# An antibody against a CBS domain-containing protein, one design at a time

How do you hold a surface that puts positive charges, exposed backbone and greasy side chains next to one another? Charges and backbone groups need partners to replace the water they give up, while nonpolar patches need a close fit. That is the problem our target, a CBS domain-containing protein from Pseudomonadota, sets for an antibody Fv. Nobody has measured binding here: every structure and outcome is a computed prediction.

Here is the target: MLVREILRVKGGALYTTTPGQKLPAVIDAMAELDVGSLVVMDEGRMVGIVTFREVIKAMQAGNPDLQVSDFMVADPVTAFPDMEANSLRRLMIEKHSRYLPVLVQGQLLGVISFLDVAKAVLEEQTLENTLLKNYIKNWPEEARS

And here is our starting antibody, numbered sequentially along each chain: VH: QVQLQESGPGLVKPSETLSLTCTVSGFSLLYSQLHWVRQAPGKGLEWLGVISGGSGGRYNTPFTSRLTISVDTSKNQFSLKLSSVTAADTAVYYCARNEEYVLEHWGQGTLVTVSS VL: EIVLTQSPDFQSVTPKEKVTITCRASQSIYDELHWYQQKPDQSPKLLIKHATTLQSGIPSRFSGSGSGTDFTLTINSLEAEDAATYYCQQTYLLPFTFGQGTKLEIK

In silico complex, binder last:
């Protein structure tokens, strides 16, 4: 299963912010949109990512005037659409990343979460089990006796 | 039920700004990828740009200096503005919604003629 | 940008025959190729998504195949209502691009 197949099921909506946006507005946006991450865009280029982790750490500082550029993950680890889901799962574990931007030749395609990957792997295993059960059910009688 | 409907003036003078709106229903503008595509009379389809989820627009290269795509969630609309138009911008303009990374739902289209 | 080249540009076809339209991409686009049907004065209608997946509500006489750079739309046993212009489109990279179109007419 490839990352692009996971994105198709998840959907293509992008949720972004800018380097100059303030912490309270980021919190409001993430809560209202019910999203765990925002991609940081600067003049059409991805420059970072903000997740719940970055927001929580920024909140500990107690300074509502912090800008996204002050607390974002700059130049984050990324994935690509032709990456295998299990390779992505391993990468996310190794890098302690729950959200990765997905790029194609520098263009932002979407964001994939560890939950997205887990759901896709689980659904693939369920389908394989169903196909195997159907194959065994249709096994020729002479082969079974 | 997903619906998209384009609206705007049928005639625009050269050098002026073409403004179109797409009124939507049956889905959330904040959770969608929304596209503009056009088709000159007797010609093929040309992708113009996209806006997604409250992000800024991303535009086809020839249009980056002239094209703006925006969203107004209070009116359930997203809009296209194309400045400095010429006769080459005469076309049927379509709005479309991306689903599964493909343009699945299209409006009916609106013809815009650029003429003196 | 990725150029999509369709073949043929035009085809006149007898009803009930098999029709094949090809689309070739200037670089690999994996399975990110989609097929649309457009009748006069109508918006494009999605037929096949992701190279091979038939869109809900589209008759089973339509099928898609291919990956990478070479793709095919097949109409098995052409119906009169299938007279239209057909476009391939890629969504692998921005800008999204369309093939030049293939016009099918009924003899």
């Amino acid at each position: 299963m490839l990352v692009r197949e996971i994105l198709r099921v998840k959907g293509g909506a992008l949720y972004t912010t800018t380097p100059g946006q303030k912490l309270p507005a980021v919190i409001d946006a993430m809560a209202e949109l019910d999203v765990g991450s925002l991609v940081v865009m600067d003049e059409g280029r991805m420059v970072g990512i903000v997740t719940f982790r970055e927001v929580i750490k920024a909140m500990q500082a107690g300074n509502p005037d912090l800008q996204v550029s002050d607390f974002m993950v700059a130049d984050p680890v990324t994935a690509f659409p032709d990456m295998e889901a299990n390779s992505l799962r391993r990468l996310m574990i190794e890098k302690h990343s729950r959200y990765l931007p997905v790029l194609v030749q520098g263009q932002l395609l979407g964001v994939i979460s560890f939950l997205d990957v887990a759901k896709a792997v689980l659904e693939e295993q369920t389908l394989e089990n169903t196909l195997l059960k159907n194959y065994i059910k249709n096994w020729p009688e002479e082969a079974r006796s | 039920q997903v619906q998209l409907q384009e609206s705007g003036p049928g005639l625009v003078k050269p050098s002026e700004t073409l403004s179109l709106t797409c009124t939507v229903s049956g889905f959330s503008l904040l959770y969608s990828q929304l596209h503009w595509v056009r088709q000159a009379p007797g010609k093929g389809l040309e992708w113009l740009g996209v806006i997604s989820g409250g992000s800024g627009g991303r535009y086809n290269t020839p249009f980056t200096s002239r094209l703006t795509i925006s969203v107004d969630t209070s009116k359930n609309q997203f809009s296209l503005k194309l400045s400095s138009v010429t006769a080459a911008d005469t076309a049927v303009y379509y709005c479309a919604r991306n689903e599964e990374y493909v343009l699945e739902h299209w409006g009916q289209g609106t013809l815009v003629t650029v003429s003196s | 940008e990725i150029v999509l080249t369709q073949s043929p540009d035009f085809q006149s076809v007898t009803p009930k025959e098999k029709v094949t339209i090809t689309c070739r991409a200037s670089q690999s686009i994996y399975d990110e190729l989609h097929w649309y049907q457009q009748k006069p004065d109508q918006s494009p209608k999605l037929l096949i998504k992701h190279a091979t997946t038939l869109q809900s509500g589209i008759p089973s006489r339509f099928s898609g195949s291919g990956s990478g750079t070479d793709f095919t739309l097949t109409i098995n046993s052409l119906e009169a209502e299938d007279a239209a212009t057909y476009y391939c489109q890629q969504t692998y990279l921005l800008p999204f691009t369309f093939g030049q179109g293939t016009k099918l007419e009924i003899k």

Let's get oriented. The heavy chain hydrogen-bonds to the target's backbone at G12, L14, L33, L108 and L109. The light chain meets the target's helical R4 and R8 with acidic side chains, and also lies against target V104, Q105 and Q107. We compare each design with the best so far, which we call the parent.

## Light L93D

Taken alone, light L93D may well bind far less tightly than the parent, according to the prediction. The leucine rests against target V104, Q105 and Q107; with aspartate, no reliable pose emerges. Plausibly, a carboxylate pays too much to shed water beside these uncharged residues.

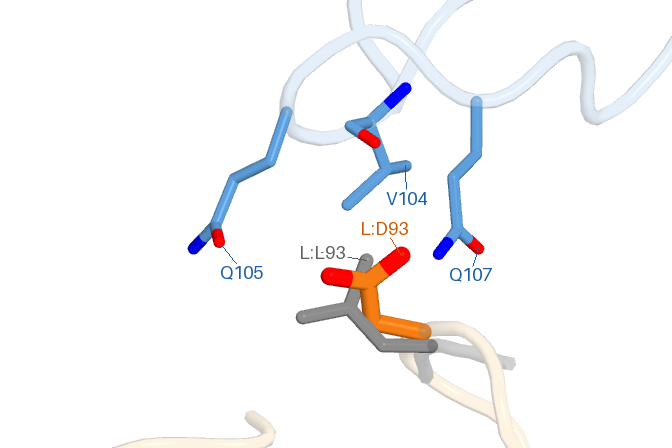
Light L93D on the parent's pose, with the old side chain gray, the new one orange, and target V104, Q105 and Q107 blue. These views use one predicted model apiece and draw its polar contacts as dashes; the text goes by what most predictions agree on, which may be fewer bonds.

## Heavy R58I

With heavy R58I, the design is predicted to bind much more weakly. The arginine hydrogen-bonds to the backbone of target L108. An isoleucine side chain cannot do that, which may be why the antibody's placement becomes uncertain.

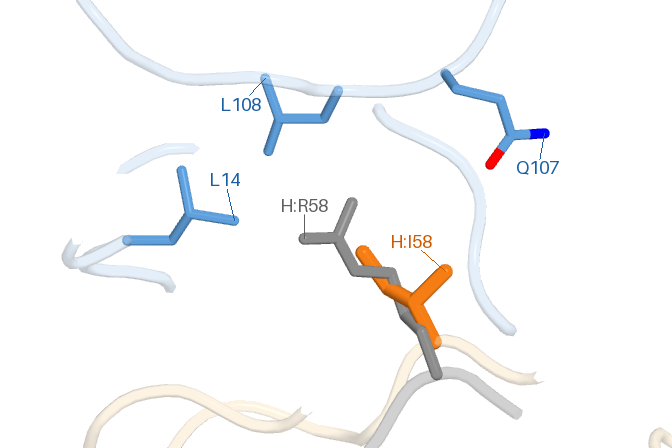
Heavy R58I beside target L14, Q107 and L108.

## Heavy Y31F/light L93A

The computed effect of heavy Y31F/light L93A is strongly unfavorable. In the parent, the tyrosine lies against target Y15 and L33 and bonds to the L33 backbone. Phenylalanine lacks its hydroxyl, while alanine trims away most of the leucine facing target V104. With no dependable pose, we cannot divide the blame.

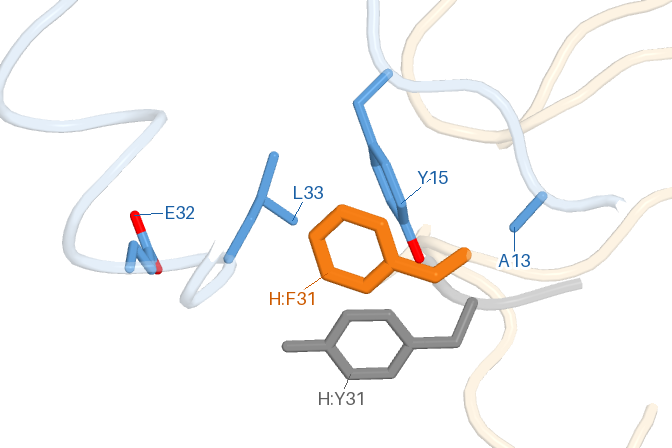
Heavy Y31F on the parent's pose, near target A13, Y15, E32 and L33.

## Light Y30A

Light Y30A greatly destabilizes the modelled complex, leaving its geometry in doubt. This tyrosine touches target R4 and D82 and hydrogen-bonds to D82. Alanine offers neither ring nor hydroxyl, so the starting antibody seems to depend on those contacts.

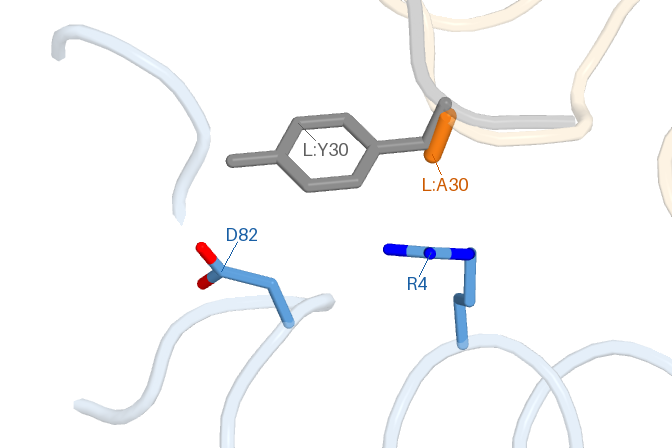
Light Y30A on the parent's pose, with target R4 and D82.

## Heavy Y31K

If we apply heavy Y31K, predicted binding goes up. The tyrosine's packing and its bond to the target L33 backbone give way to glancing contacts with target A13, Y15, L33 and D34. Lysine may benefit from the negative charge of D34, but the contacts alone don't explain the gain. This design becomes the parent.

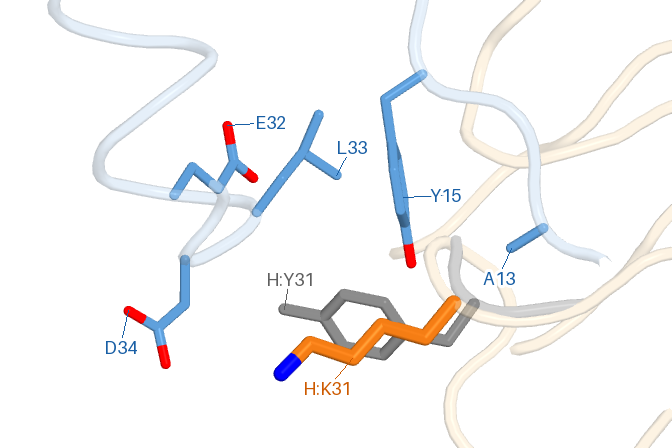
Heavy Y31K among target A13, Y15, E32, L33 and D34.

## Light H50D

On its own, light H50D is expected to bind far less tightly than our new parent. The histidine, in CDR-L2, leans on target R8 and hydrogen-bonds to it. Aspartate sounds like a natural partner for arginine, yet no convincing pose appears. Perhaps the ring's fit matters more than another acid near light D31 and E32.

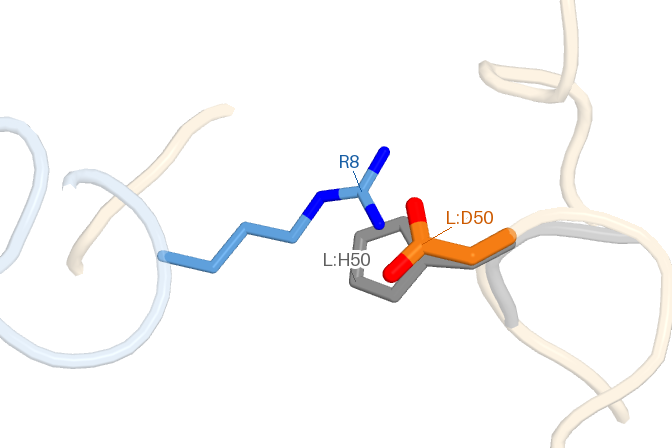
Light H50D on the parent's pose, facing target R8.

## Heavy S32N/G56F

When we evaluate heavy S32N/G56F, the prediction is stronger binding. Heavy position 32 only grazes target A13, before and after. Heavy position 56 goes from having no stable contact to laying a ring against target L14, T16 and M41, while heavy R58 loses its bond to target L108. The new nonpolar packing is the likelier explanation, though neither mutation is tested alone. We carry both forward.

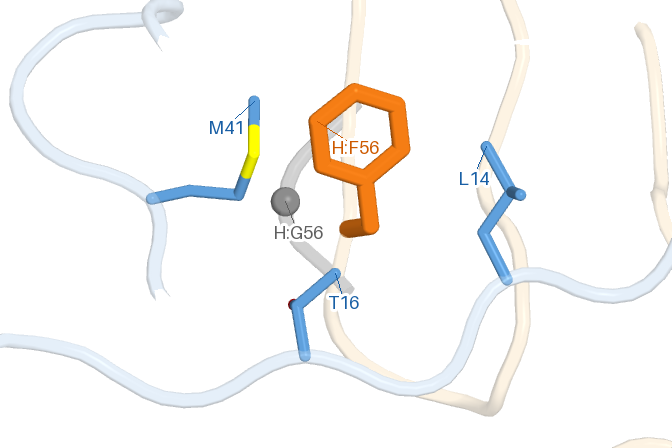
Heavy G56F with target L14, T16 and M41.

## Heavy R58N

The predicted effect of heavy R58N is roughly neutral. In this parent the arginine merely brushes target Q107, and asparagine makes no lasting contact. Why the contrast with isoleucine? The bond to target L108 is already gone, so there may be little left to lose, or a polar replacement may simply suit better. We keep the arginine.

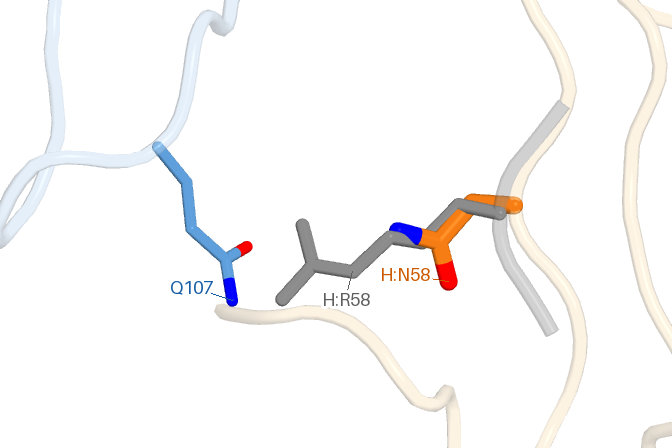
Heavy R58N near target Q107.

## Heavy N32M/light D31R

Heavy N32M/light D31R sharply destabilizes the predicted complex, and no trustworthy pose remains. The asparagine hardly reaches target A13, but the aspartate forms a salt bridge with target R8. Reversing that charge probably creates repulsion, although the methionine could contribute too.

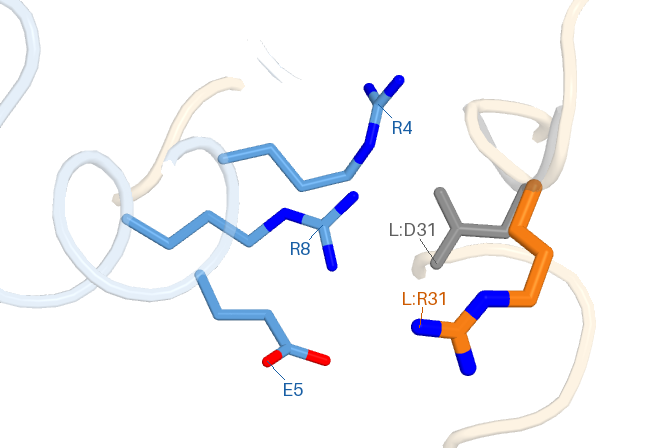
Light D31R on the parent's pose, with target R4, E5 and R8.

## Heavy Q33M/light Y30F

If we make heavy Q33M/light Y30F, computed binding falls steeply. Methionine still touches target G12, and phenylalanine still touches target D82. What disappears is the hydrogen bonding, from glutamine to the G12 backbone and from tyrosine to D82. That suggests packing cannot replace at least one of those bonds.

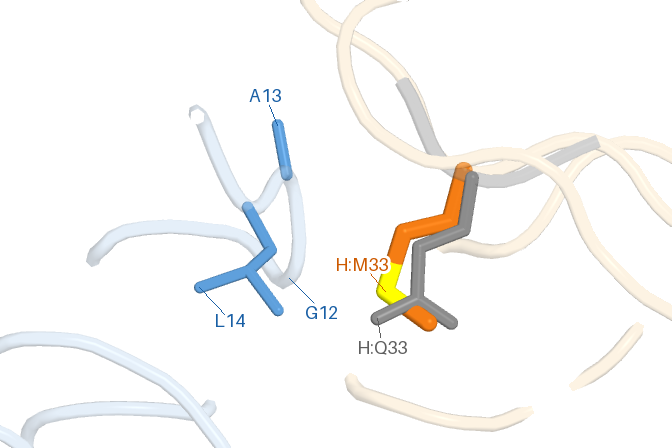
Heavy Q33M beside target G12, A13 and L14.

## Heavy Q33R/E100D

Taken together, heavy Q33R/E100D is predicted to bind far less tightly, with no clear pose. In the parent, the glutamine bonds to the target G12 backbone and the glutamate lies along target R8. Arginine may be too bulky for the first job, and aspartate too short for the second.

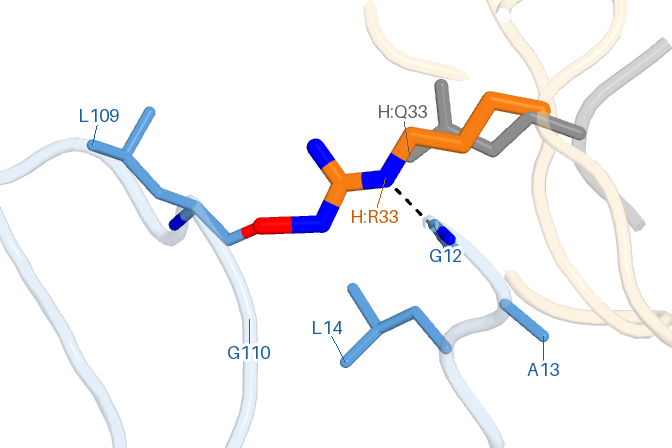
Heavy Q33R with target G12, A13, L14, L109 and G110.

## Light H50V/L93W

Evaluate light H50V/L93W, and modelled binding is much weaker. Valine cannot reproduce the histidine's hydrogen bond to target R8, and tryptophan may crowd the leucine's place against target V104, Q105 and Q107. The pose is too uncertain to confirm either idea.

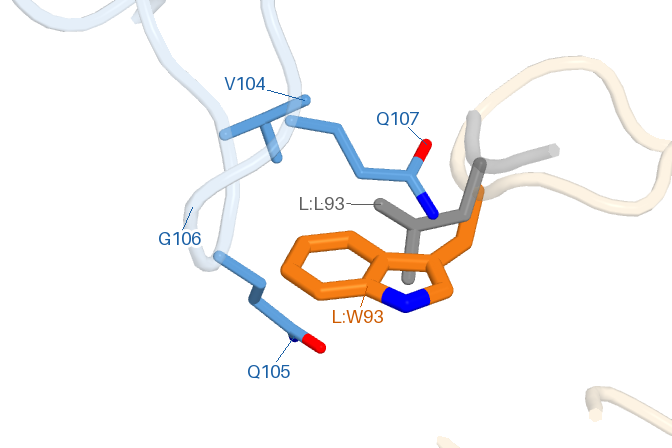
Light L93W on the parent's pose, beside target V104, Q105, G106 and Q107.

## Light Y30F/D31L

For light Y30F/D31L, the predicted effect is heavily unfavorable, and the pose is unresolved. We remove both the hydroxyl that bonds to target D82 and the charge that pairs with target R8. Leucine is a poor companion for that charged group, so the missing salt bridge is a reasonable suspect.

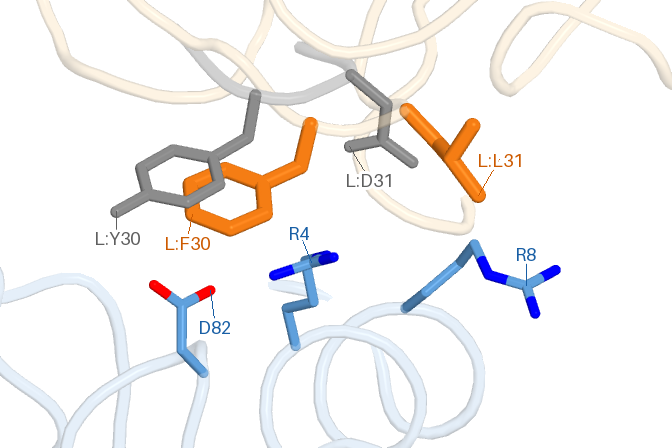
Light Y30F/D31L with target R4, R8 and D82.

## Heavy E100G/light E32T

Heavy E100G/light E32T markedly destabilizes the computed complex. Both glutamates engage target R8, the heavy one by packing and the light one through a salt bridge, and their replacements scarcely reach it. Elsewhere, heavy R58 regains its bond to target L108, while heavy K31 loses a bond that it makes in the parent to the target L33 backbone. The loosened hold on R8 probably matters most.

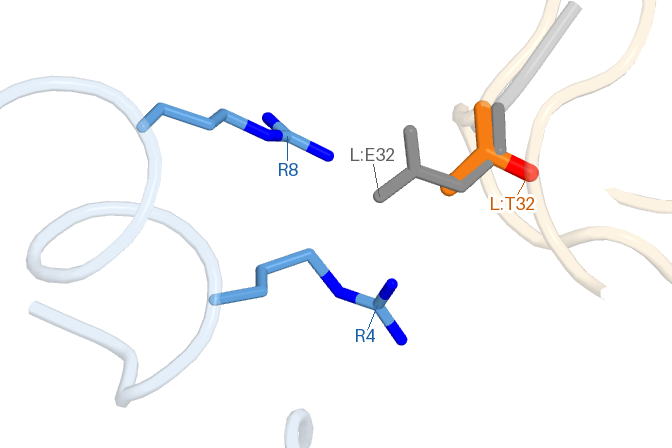
Light E32T beside target R4 and R8.

## Heavy E104Q/light Y30A

If we introduce heavy E104Q/light Y30A, predicted binding rises, and this design becomes the parent. Heavy position 104 has no steady contact either way. The alanine gives up target D82 and just skims target R4, and light Q27 loses a hydrogen bond to target Q105. So the contacts don't account for the gain.

Remember that light Y30A alone is very costly in the starting antibody. The heavy-chain mutations adopted since may make the tyrosine dispensable, or neutralizing heavy E104 may outweigh its loss.

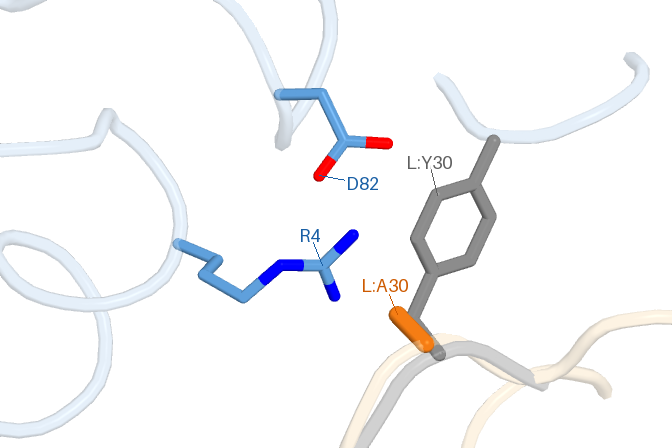
Light Y30A with target R4 and D82.

## Heavy Y101L/light L93G

As a pair, heavy Y101L/light L93G is expected to bind far less tightly. The tyrosine, in CDR-H3, nestles among target L7, R8, G12 and L109 and bonds to the L109 backbone. After mutation the pose shifts: the leucine meets target T130, the glycine holds no contact, and heavy E100 leaves target R8. We have probably removed two anchors at once.

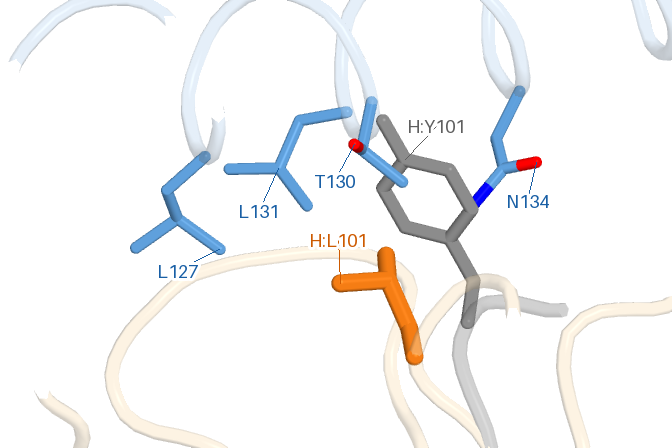
Heavy Y101L, with the parent laid onto the new pose, near target L127, T130, L131 and N134.

## What this target asks of a binder

Our best design carries heavy Y31K/S32N/G56F/E104Q and light Y30A. It is predicted to bind far better than the start, with a confidently modelled interface.

Here is its sequence: VH: QVQLQESGPGLVKPSETLSLTCTVSGFSLLKNQLHWVRQAPGKGLEWLGVISGGSFGRYNTPFTSRLTISVDTSKNQFSLKLSSVTAADTAVYYCARNEEYVLQHWGQGTLVTVSS VL: EIVLTQSPDFQSVTPKEKVTITCRASQSIADELHWYQQKPDQSPKLLIKHATTLQSGIPSRFSGSGSGTDFTLTINSLEAEDAATYYCQQTYLLPFTFGQGTKLEIK

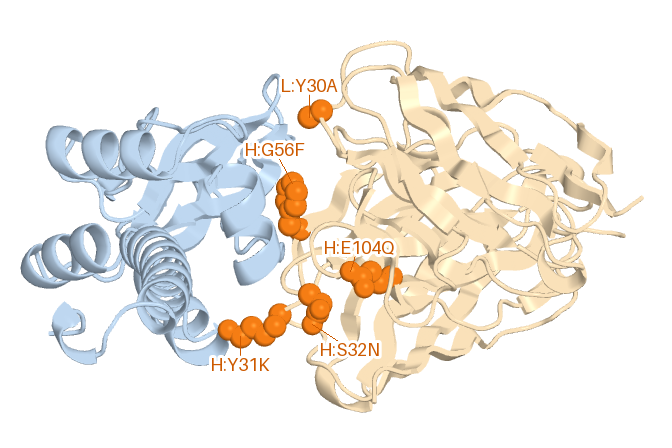
The whole final complex, with the target pale blue, the antibody pale orange, and side chains that differ from the start as orange spheres.

So what do the predictions favor? First, surround target R8, with acids at light 31 and 32, histidine at light 50 and glutamate at heavy 100. Second, give the target's backbone partners: lysine at heavy 31, glutamine at heavy 33, serine at heavy 52 and tyrosine at heavy 101. Third, cover the nonpolar patches, with phenylalanine at heavy 56 against target L14 and M41, and leucine at light 93 against target V104. Several of these preferences rest on paired mutations, and the serine on contacts alone.

Light 30 and heavy 58 appear to depend on the rest of the design. Otherwise, the predictions argue against a positive or greasy side chain at light 31, an aspartate at light 50 or 93, and shrinking the side chains that hold target R8.